The starting design is a 63-residue minibinder modelled with two helices lying against its target, a Twin-arginine translocation signal domain-containing protein.

Target sequence: MMSNISRRQFLKGAGVATLAVAAAGVLAGCSNVPDKPTPGVPDKTVHIYYMIGVQPVNGEPVEISVNGLATSVTYETIKANIPANVAADYDCAKKNYNIEKDGTVTVNLQKKASAKPTKQVMIRYYEGTKQLDSGEFTDFISYQDVEEDATKIDLSKLELEKTGYKLDERAAENGIIKAEGKKFYADVFVQEK

Starting binder sequence: DDEETKYLVEQSTNTLKSFIRRLLREGKTPESRRRHRRFIRVVARRNARKLAAHLARVARERQ

Here is the predicted structure of the unmutated complex.
Amino acid sequence: MMSNISRRQFLKGAGVATLAVAAAGVLAGCSNVPDKPTPGVPDKTVHIYYMIGVQPVNGEPVEISVNGLATSVTYETIKANIPANVAADYDCAKKNYNIEKDGTVTVNLQKKASAKPTKQVMIRYYEGTKQLDSGEFTDFISYQDVEEDATKIDLSKLELEKTGYKLDERAAENGIIKAEGKKFYADVFVQEK
Amino acid sequence: DDEETKYLVEQSTNTLKSFIRRLLREGKTPESRRRHRRFIRVVARRNARKLAAHLARVARERQ
């Protein structure tokens, strides 16, 4: 347990700057994985990233097969493949979706006028006074979308069992939403199992 | 505007941290690493474009 905390603290000093460098390195590496289609080849896979704000829905792309020579995906196909867990509240407005050179499509989703208003709440995790998720690699879920008038996040959706921690039920402030400027935060206090 | 910019940067950073962690945890095979690296690249590129568009809007409003 202490070694996991020490690893997290070690990487904390790297901060946003080191994270940006690592992301840039990953991006450079990924640019060297193009599979050029061969003329007359069968269908190819397109990776569709449905985005709400800066977050991809479900943390993964939707993969579909298209004609091997296709350069775009139809609006109807894009709309039909919007992940079911957001399709009631979100829609795509753009009509034309070109396939990027790397076989990807990015789809910006917009909240429907009929959808209930929500707000995004960033979650900060603490063990006592020590923040566990600042600048470190973590298993912690980093935010929730909640109804606009919510005063508390849903603690049951934090998936803490994957982290090696459990909720510290002694902290009365767990999950209580606070506005900090135009942004919303909730603190969650945890302890080692 | 400064508050919104800070919010976009903070959210984008936390998103990238989460996905880099997923790559380190789940990237056991060359194929898995390639999938996760593509994912990080696409999300980072798209979020950078979104931030750039926001900054351009802020610059226009100050004129």
């Amino acid at each position: 347990m202490m070694s996991n905390i020490s690893r997290r603290q070690f990487l904390k000093g790297a901060g946003v700057a080191t994270l940006a460098v690592a992301a840039a390195g990953v991006l450079a590496g990924c640019s060297n994985v193009p599979d050029k289609p061969t003329p007359g080849v069968p269908d190819k896979t397109v990776h569709i990233y449905y985005m709400i704000g800066v977050q991809p829905v479900n943390g993964e792309p939707v993969e579909i097969s298209v004609n091997g020579l296709a350069t775009s995906v139809t609006y109807e196909t894009i709309k039909a493949n919007i992940p079911a867990n957001v399709a009631a509240d979100y829609d795509c407005a753009k009509k034309n979706y070109n396939i990027e050179k790397d076989g990807t499509v990015t789809v910006n989703l917009q909240k429907k006028a009929s959808a209930k208003p929500t707000k995004q709440v960033m979650i900060r995790y603490y063990e006592g006074t020590k923040q566990l998720d600042s600048g470190e690699f973590t298993d912690f879920i980093s935010y929730q979308d909640v109804e606009e008038d919510a005063t508390k996040i849903d603690l049951s959706k934090l998936e803490l069992e994957k982290t090696g921690y459990k909720l510290d039920e002694r902290a009365a402030e767990n999950g209580i939403i606070k506005a900090e400027g135009k942004k919303f935060y909730a603190d969650v206090f945890v302890q080692e199992k | 505007d400064d508050e919104e910019t800070k919010y976009l940067v903070e959210q984008s950073t936390n998103t990238l941290k989460s996905f880099i962690r997923r790559l380190l945890r789940e990237g056991k095979t060359p194929e898995s690493r390639r999938r996760h690296r593509r994912f990080i690249r696409v999300v980072a590129r798209r979020n950078a474009r979104k931030l750039a568009a926001h900054l351009a809007r802020v610059a226009r409003e100050r004129q």

On binder helix 2, F39, V42 and V43 cover a patch of strand and loop around target Y49 and P56, while nearby arginines pair with target E100 and D102. Helix 1 reaches target Q55, M122 and D139, among others. Every structure and binding verdict here comes from computation, not experiment. Each mutant is made from the best design so far, the incumbent, and compared with it.

Problem: Tighter or looser binding after R49E, on binder helix 2?

Solution: Looser, by prediction. Binder R49 forms a salt bridge with target E100, which glutamate cannot replace, and the mutant has no reliable pose. Losing that charge pair is a plausible cause. The starting design remains the incumbent.

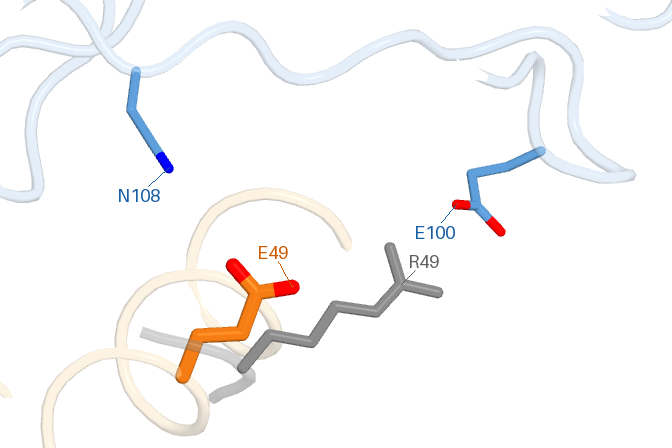
Binder swap R49E beside target E100 and N108, with the old side chain gray, the new one orange and target residues blue. These views use one predicted model apiece and draw its polar contacts as dashes; the text counts only contacts that most of the models share.

Problem: True or false: the helix 1 mutant E3Q/E10L binds less tightly than the incumbent.

Solution: True, it is predicted to bind far less tightly. Binder E3 only grazes target K182 and K183, and binder E10 has no lasting partner. Both swaps remove negative charge, but such sparse contacts do not explain why the mutant cannot be placed with confidence.

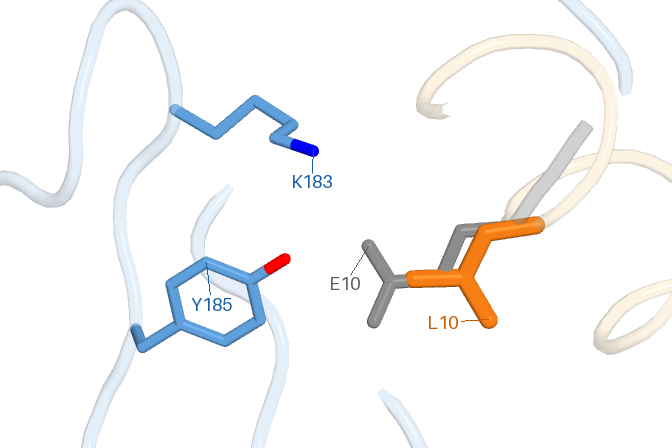
Binder E10L near target K183 and Y185, with the mutant laid onto the earlier pose.

Problem: Does F39Y/V43K, on helix 2, weaken binding?

Solution: Yes, severely in the model. Binder F39 nestles against target Y49, P56, G59, E60 and P61, and binder V43 also rests on that proline. Adding a hydroxyl and a charge may make this patch costly to bury, though the mutant has no dependable pose and neither swap can be blamed alone.

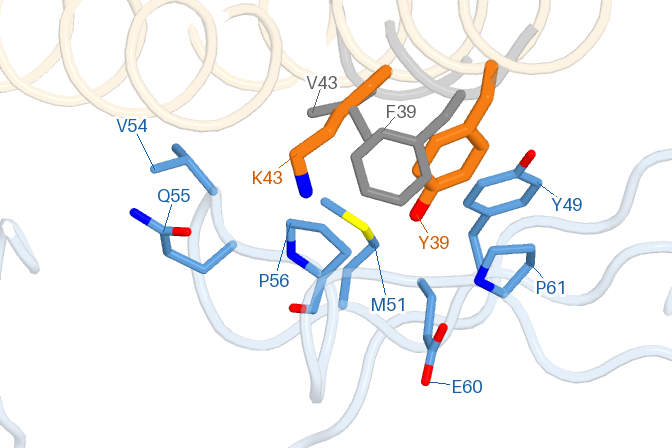
Binder F39Y/V43K laid onto the earlier pose, among target residues including Y49, P56 and P61.

Problem: Could E10R/R37A, one swap on each helix, weaken the interaction?

Solution: Yes, it is expected to weaken it greatly. Neither original residue holds a steady contact with the target, yet the mutant finds no convincing placement. The contacts leave this result unexplained.

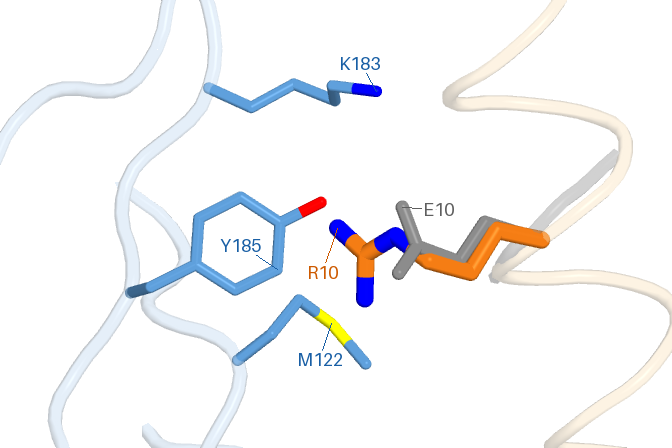
Binder E10R laid onto the earlier pose, near target M122, K183 and Y185.

Problem: Is E3L, at the start of helix 1, an upgrade?

Solution: No, a large predicted downgrade, with no trustworthy pose. Binder E3 merely brushes target K182 and K183. Its charge might attract those lysines or stabilize the helix's first turn, where acidic residues are generally favorable. Leucine offers neither benefit.

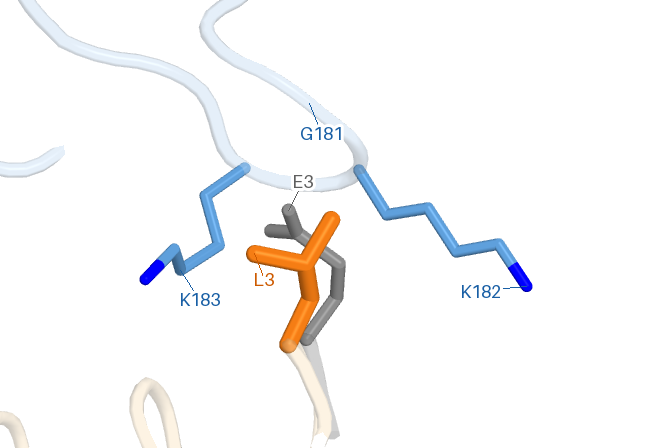
Binder E3L laid onto the earlier pose, beside target G181, K182 and K183.

Problem: Tighter or looser binding after E4R/F19L, both on helix 1?

Solution: Tighter, as computed, and this mutant becomes the incumbent. Binder position 4 has no steady contact before or after, while L19 gives up the packing of F19 against target P56 and G59. The pose shifts: binder Y7 and T15 lose their packing on target K183 and Q55, respectively, and binder R22 nears the similarly charged target K162. None of this accounts for the gain, which belongs to the swaps jointly.

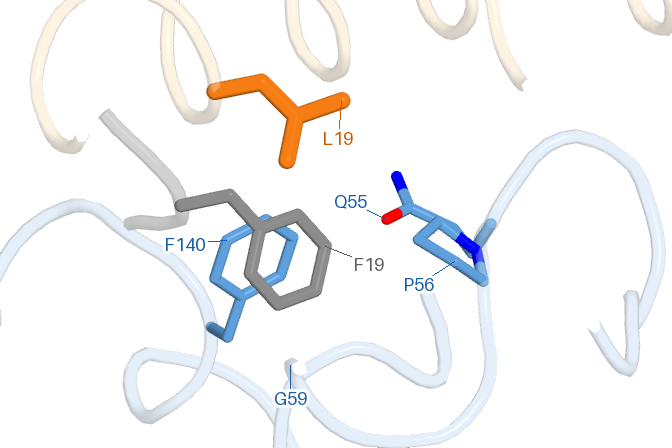
Binder F19L with target Q55, P56, G59 and F140.

Problem: True or false: L8I/V43S, which alters both helices, binds less tightly than the incumbent.

Solution: True, and by a wide predicted margin. Binder L8 hardly reaches target V54, whereas V43 now sits against target M51 and P56. Small, polar serine would probably cover those nonpolar side chains poorly, but the mutant's pose is uncertain and L8I may contribute.

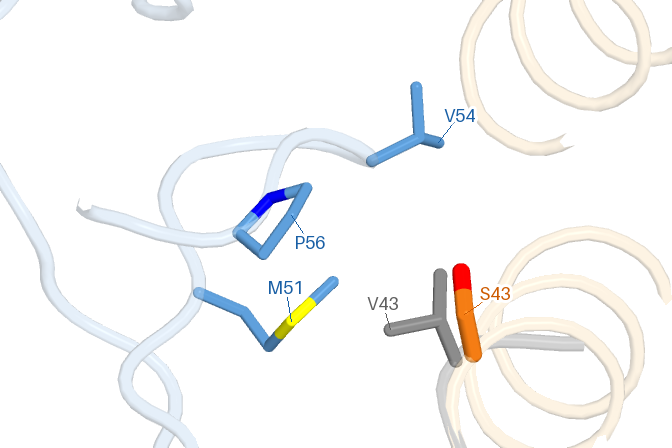
Binder V43S laid onto the earlier pose, near target M51, V54 and P56.

Problem: Does R22M, on helix 1, weaken binding?

Solution: Yes, computed binding falls sharply. Binder R22 leans on target G59 while lying close to target K162. Methionine removes the like-charge pairing, yet no reliable pose emerges. Arginine's fit against the loop may matter more than the repulsion.

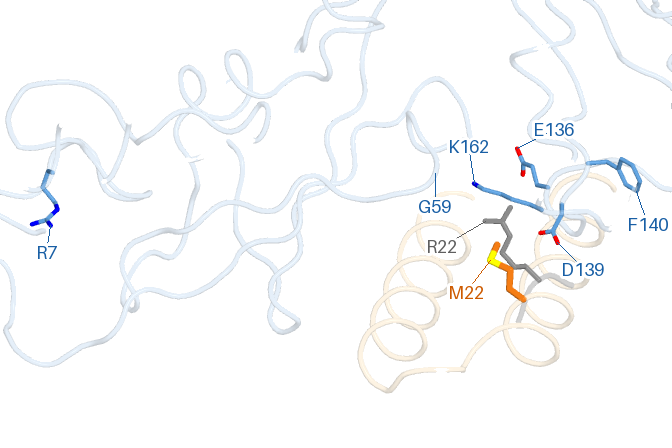
Binder R22M with target residues including G59, D139 and K162.

Problem: Could R49L, on helix 2, weaken the interaction?

Solution: Yes, a large loss is predicted, with no settled pose. Leucine cannot keep the salt bridge from binder R49 to target E100. Since neutral and acidic replacements both lose ground, the missing arginine is a likelier common cause than repulsion.

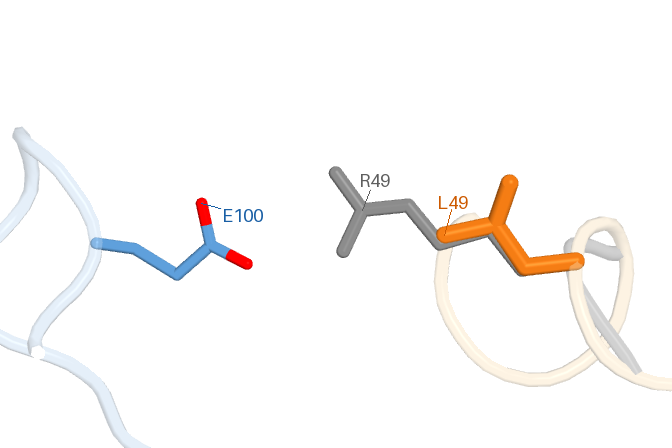
Binder R49L laid onto the earlier pose, opposite target E100.

Problem: Is S18M, on helix 1, an upgrade?

Solution: No, more of a sidegrade in predicted binding. Binder S18 lies against target D139, while methionine meets neighboring T138 in a shifted pose. Binder R22 also loses its closeness to target K162. These changes bring no net benefit, so the incumbent stays.

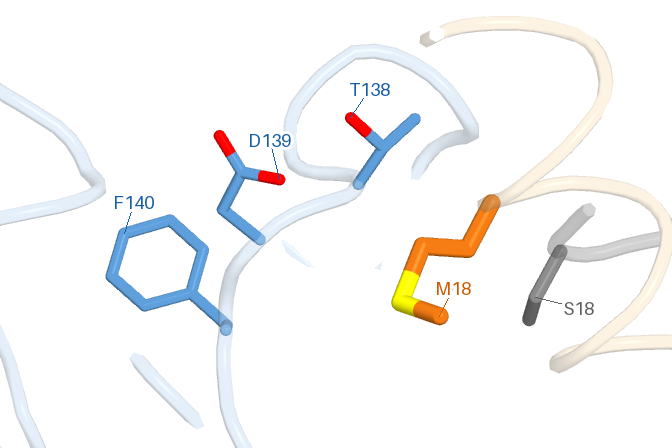
Binder S18M beside target T138, D139 and F140.

Problem: Tighter or looser binding after R21E/V43F, one swap per helix?

Solution: Far looser in the model, which cannot place the mutant reliably. Binder R21 forms a salt bridge with target D139, so glutamate would set acid against acid. Phenylalanine may also crowd the spot where binder V43 meets target M51 and P56. Either or both could be responsible.

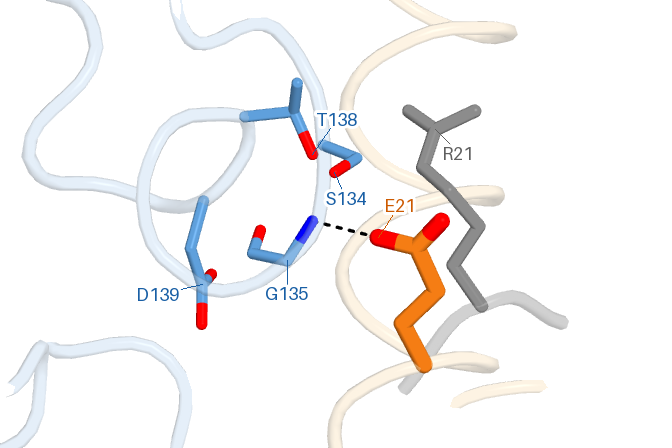
Binder R21E with target S134, G135, T138 and D139.

Problem: True or false: the helix 1 mutant S18L binds less tightly than the incumbent.

Solution: False; it is predicted to bind more tightly, and S18L is carried forward. The pose shifts, and leucine only skims target D139, against which serine was packed. Leucine favors helices more than serine does, but so does methionine, which brings no gain here. The contacts do not explain leucine's advantage.

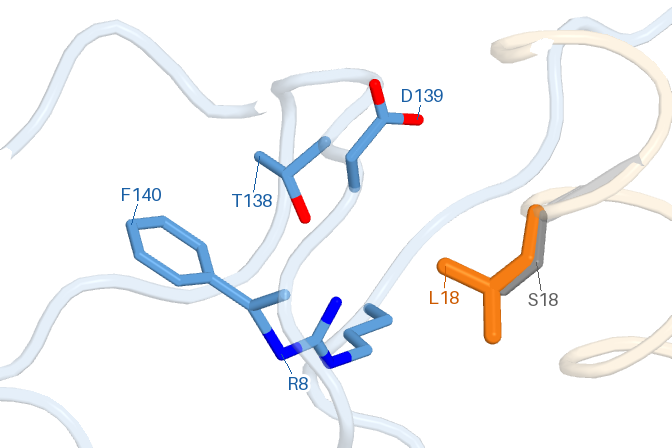
Binder S18L near target R8, T138, D139 and F140, with the old binder laid onto the new pose.

Problem: Does I20Y/R41K, spanning both helices, weaken binding?

Solution: Yes, modelled binding weakens. Binder position 20 has no steady contact either way. On helix 2, R41 forms a salt bridge with target D102, which the shorter lysine scarcely reaches. As the pose moves, binder R38 loses a hydrogen bond to target Y49, and binder R45 its packing on target E100. Arginine's reach may matter, although R41K is not tested alone.

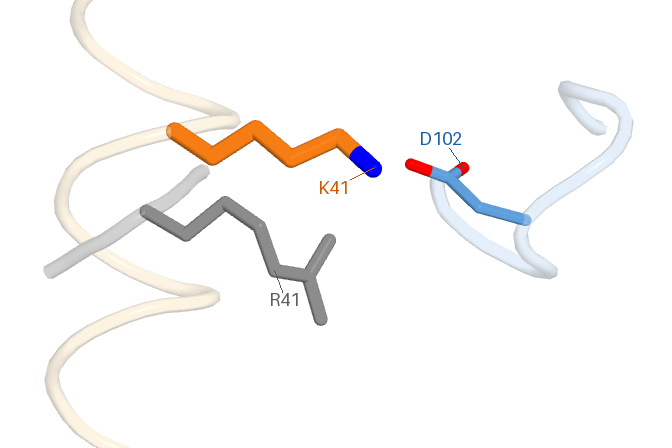
Binder R41K beside target D102.

Problem: Could T15F/F39H, one swap on each helix, weaken the interaction?

Solution: Yes, it is expected to weaken it drastically, and no clear pose remains. Binder T15 lightly touches target V54, Q55 and P56, where phenylalanine might not fit. At binder position 39, histidine offers a smaller, more polar ring to the patch around target Y49 and P61. The two effects cannot be separated.

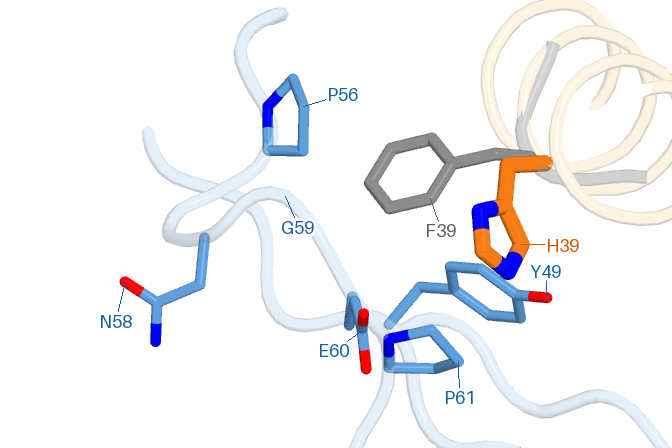
Binder F39H laid onto the earlier pose, with target residues including Y49, P56 and P61.

Problem: Is L16F, on helix 1, an upgrade?

Solution: No, a steep computed downgrade. Binder L16 has no persistent target contact and the mutant's placement is unresolved, so the interface offers no explanation. A bulkier ring might disturb the binder's own packing.

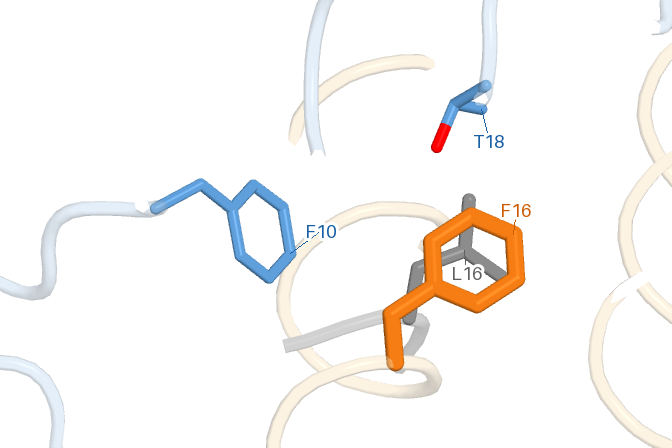
Binder L16F laid onto the earlier pose, with target F10 and T18.

Problem: Tighter or looser binding after F39Y/V42L, on helix 2?

Solution: Much looser, by prediction, and without a credible pose. Binder F39 and V42 both press on target Y49, and V42 also meets target T104. Both swaps add bulk to what may be a snug fit. Every mutant replacing F39 fares badly, though each carries a second swap.

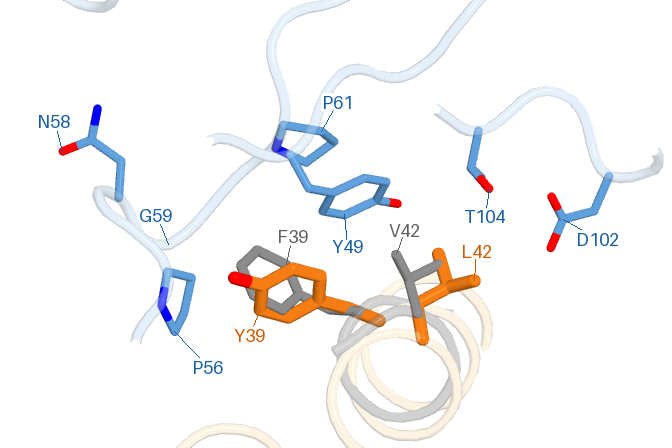
Binder F39Y/V42L laid onto the earlier pose, with target residues including Y49, P56, P61 and T104.

Problem: True or false: the helix 2 mutant R38E/R46I binds less tightly than the incumbent.

Solution: False; it is predicted to bind far more tightly and becomes the incumbent. Binder R46 packs against target M51 and T106 and hydrogen-bonds to target N108 and the G53 backbone. Isoleucine keeps that packing and adds target Y49, while binder K50 takes over the hydrogen bonds in the shifted pose. Binder V43 trades target M51 for Y49, and binder R45 stops packing on target E100.

Meanwhile, binder R38 gives up its packing on target H47 and its hydrogen bond to target Y49, leaving E38 near the likewise negative target D102. That looks unfavorable, so better nonpolar packing on the strands is an appealing explanation, but only the pair can be credited.

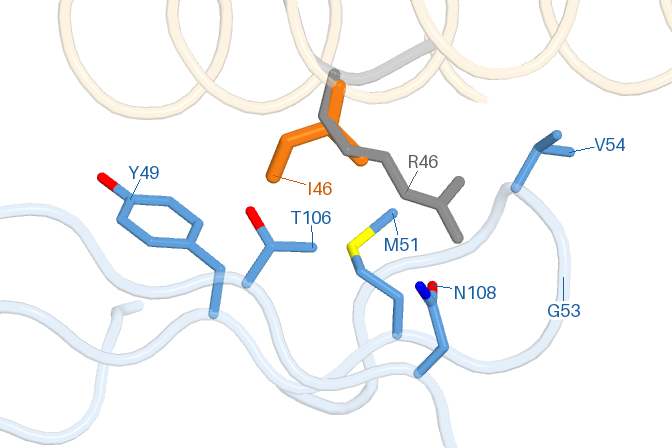
Binder R46I among target Y49, M51, G53, V54, T106 and N108.

Problem: Does Y7R/I20V, on helix 1, weaken binding?

Solution: No, predicted binding looks about the same. Neither binder position contacts the target steadily in the incumbent or the mutant. The pose shifts and binder K50 gains packing against target G53, without a clear benefit, so the incumbent stays.

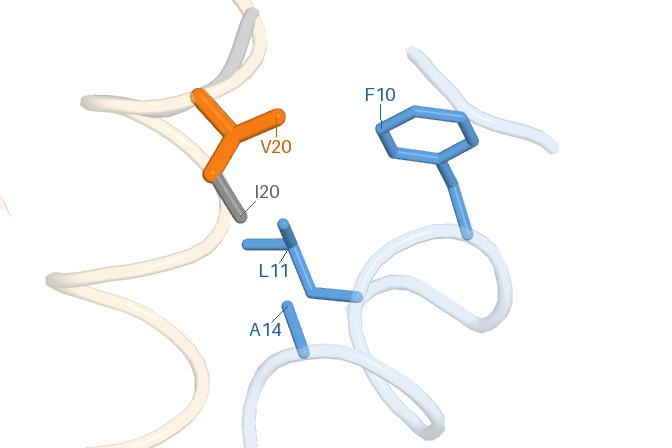
Binder I20V near target F10, L11 and A14, with the old binder laid onto the new pose.

The best design in the series carries E4R/S18L/F19L/R38E/R46I. Its modelled interface is confident, and its predicted binding is far better than the start's.

Final binder sequence: DDERTKYLVEQSTNTLKLLIRRLLREGKTPESRRRHREFIRVVARINARKLAAHLARVARERQ

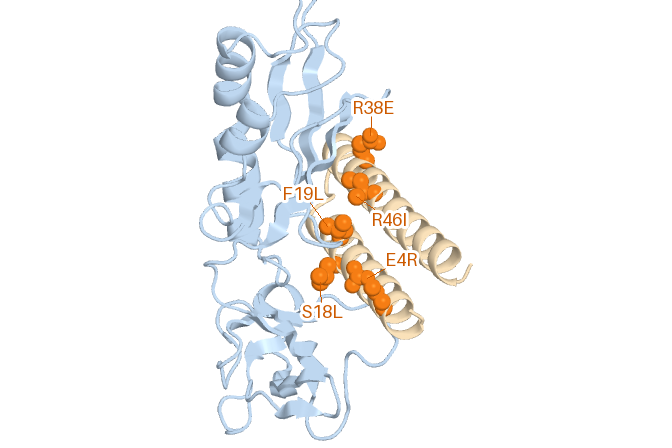
The whole final complex, with the target pale blue, the binder pale orange and side chains that differ from the start as orange spheres.

The predictions favor a nonpolar face on binder helix 2, centered on target Y49. Binder F39 supplies a ring against the target loop from P56 to P61, while compact, branched V42, V43 and I46 cover target T104, P56, M51 and T106. Around them, the preferred side chains are long and positive or able to hydrogen-bond: binder R41 and R45 for target D102, R49 for target E100, N47 for the target V54 backbone, and K50 for target G53 and N108.

On helix 1, the favored design keeps T15, R21 and R22 against target V54, F137 and G59, respectively, with leucine at position 18. The predictions argue against replacing binder R22 or R49 and, on the evidence of paired swaps, against adding polarity or bulk at positions 39, 42 and 43. They also favor keeping binder E3 and L16, whose replacement is costly despite little or no contact with the target.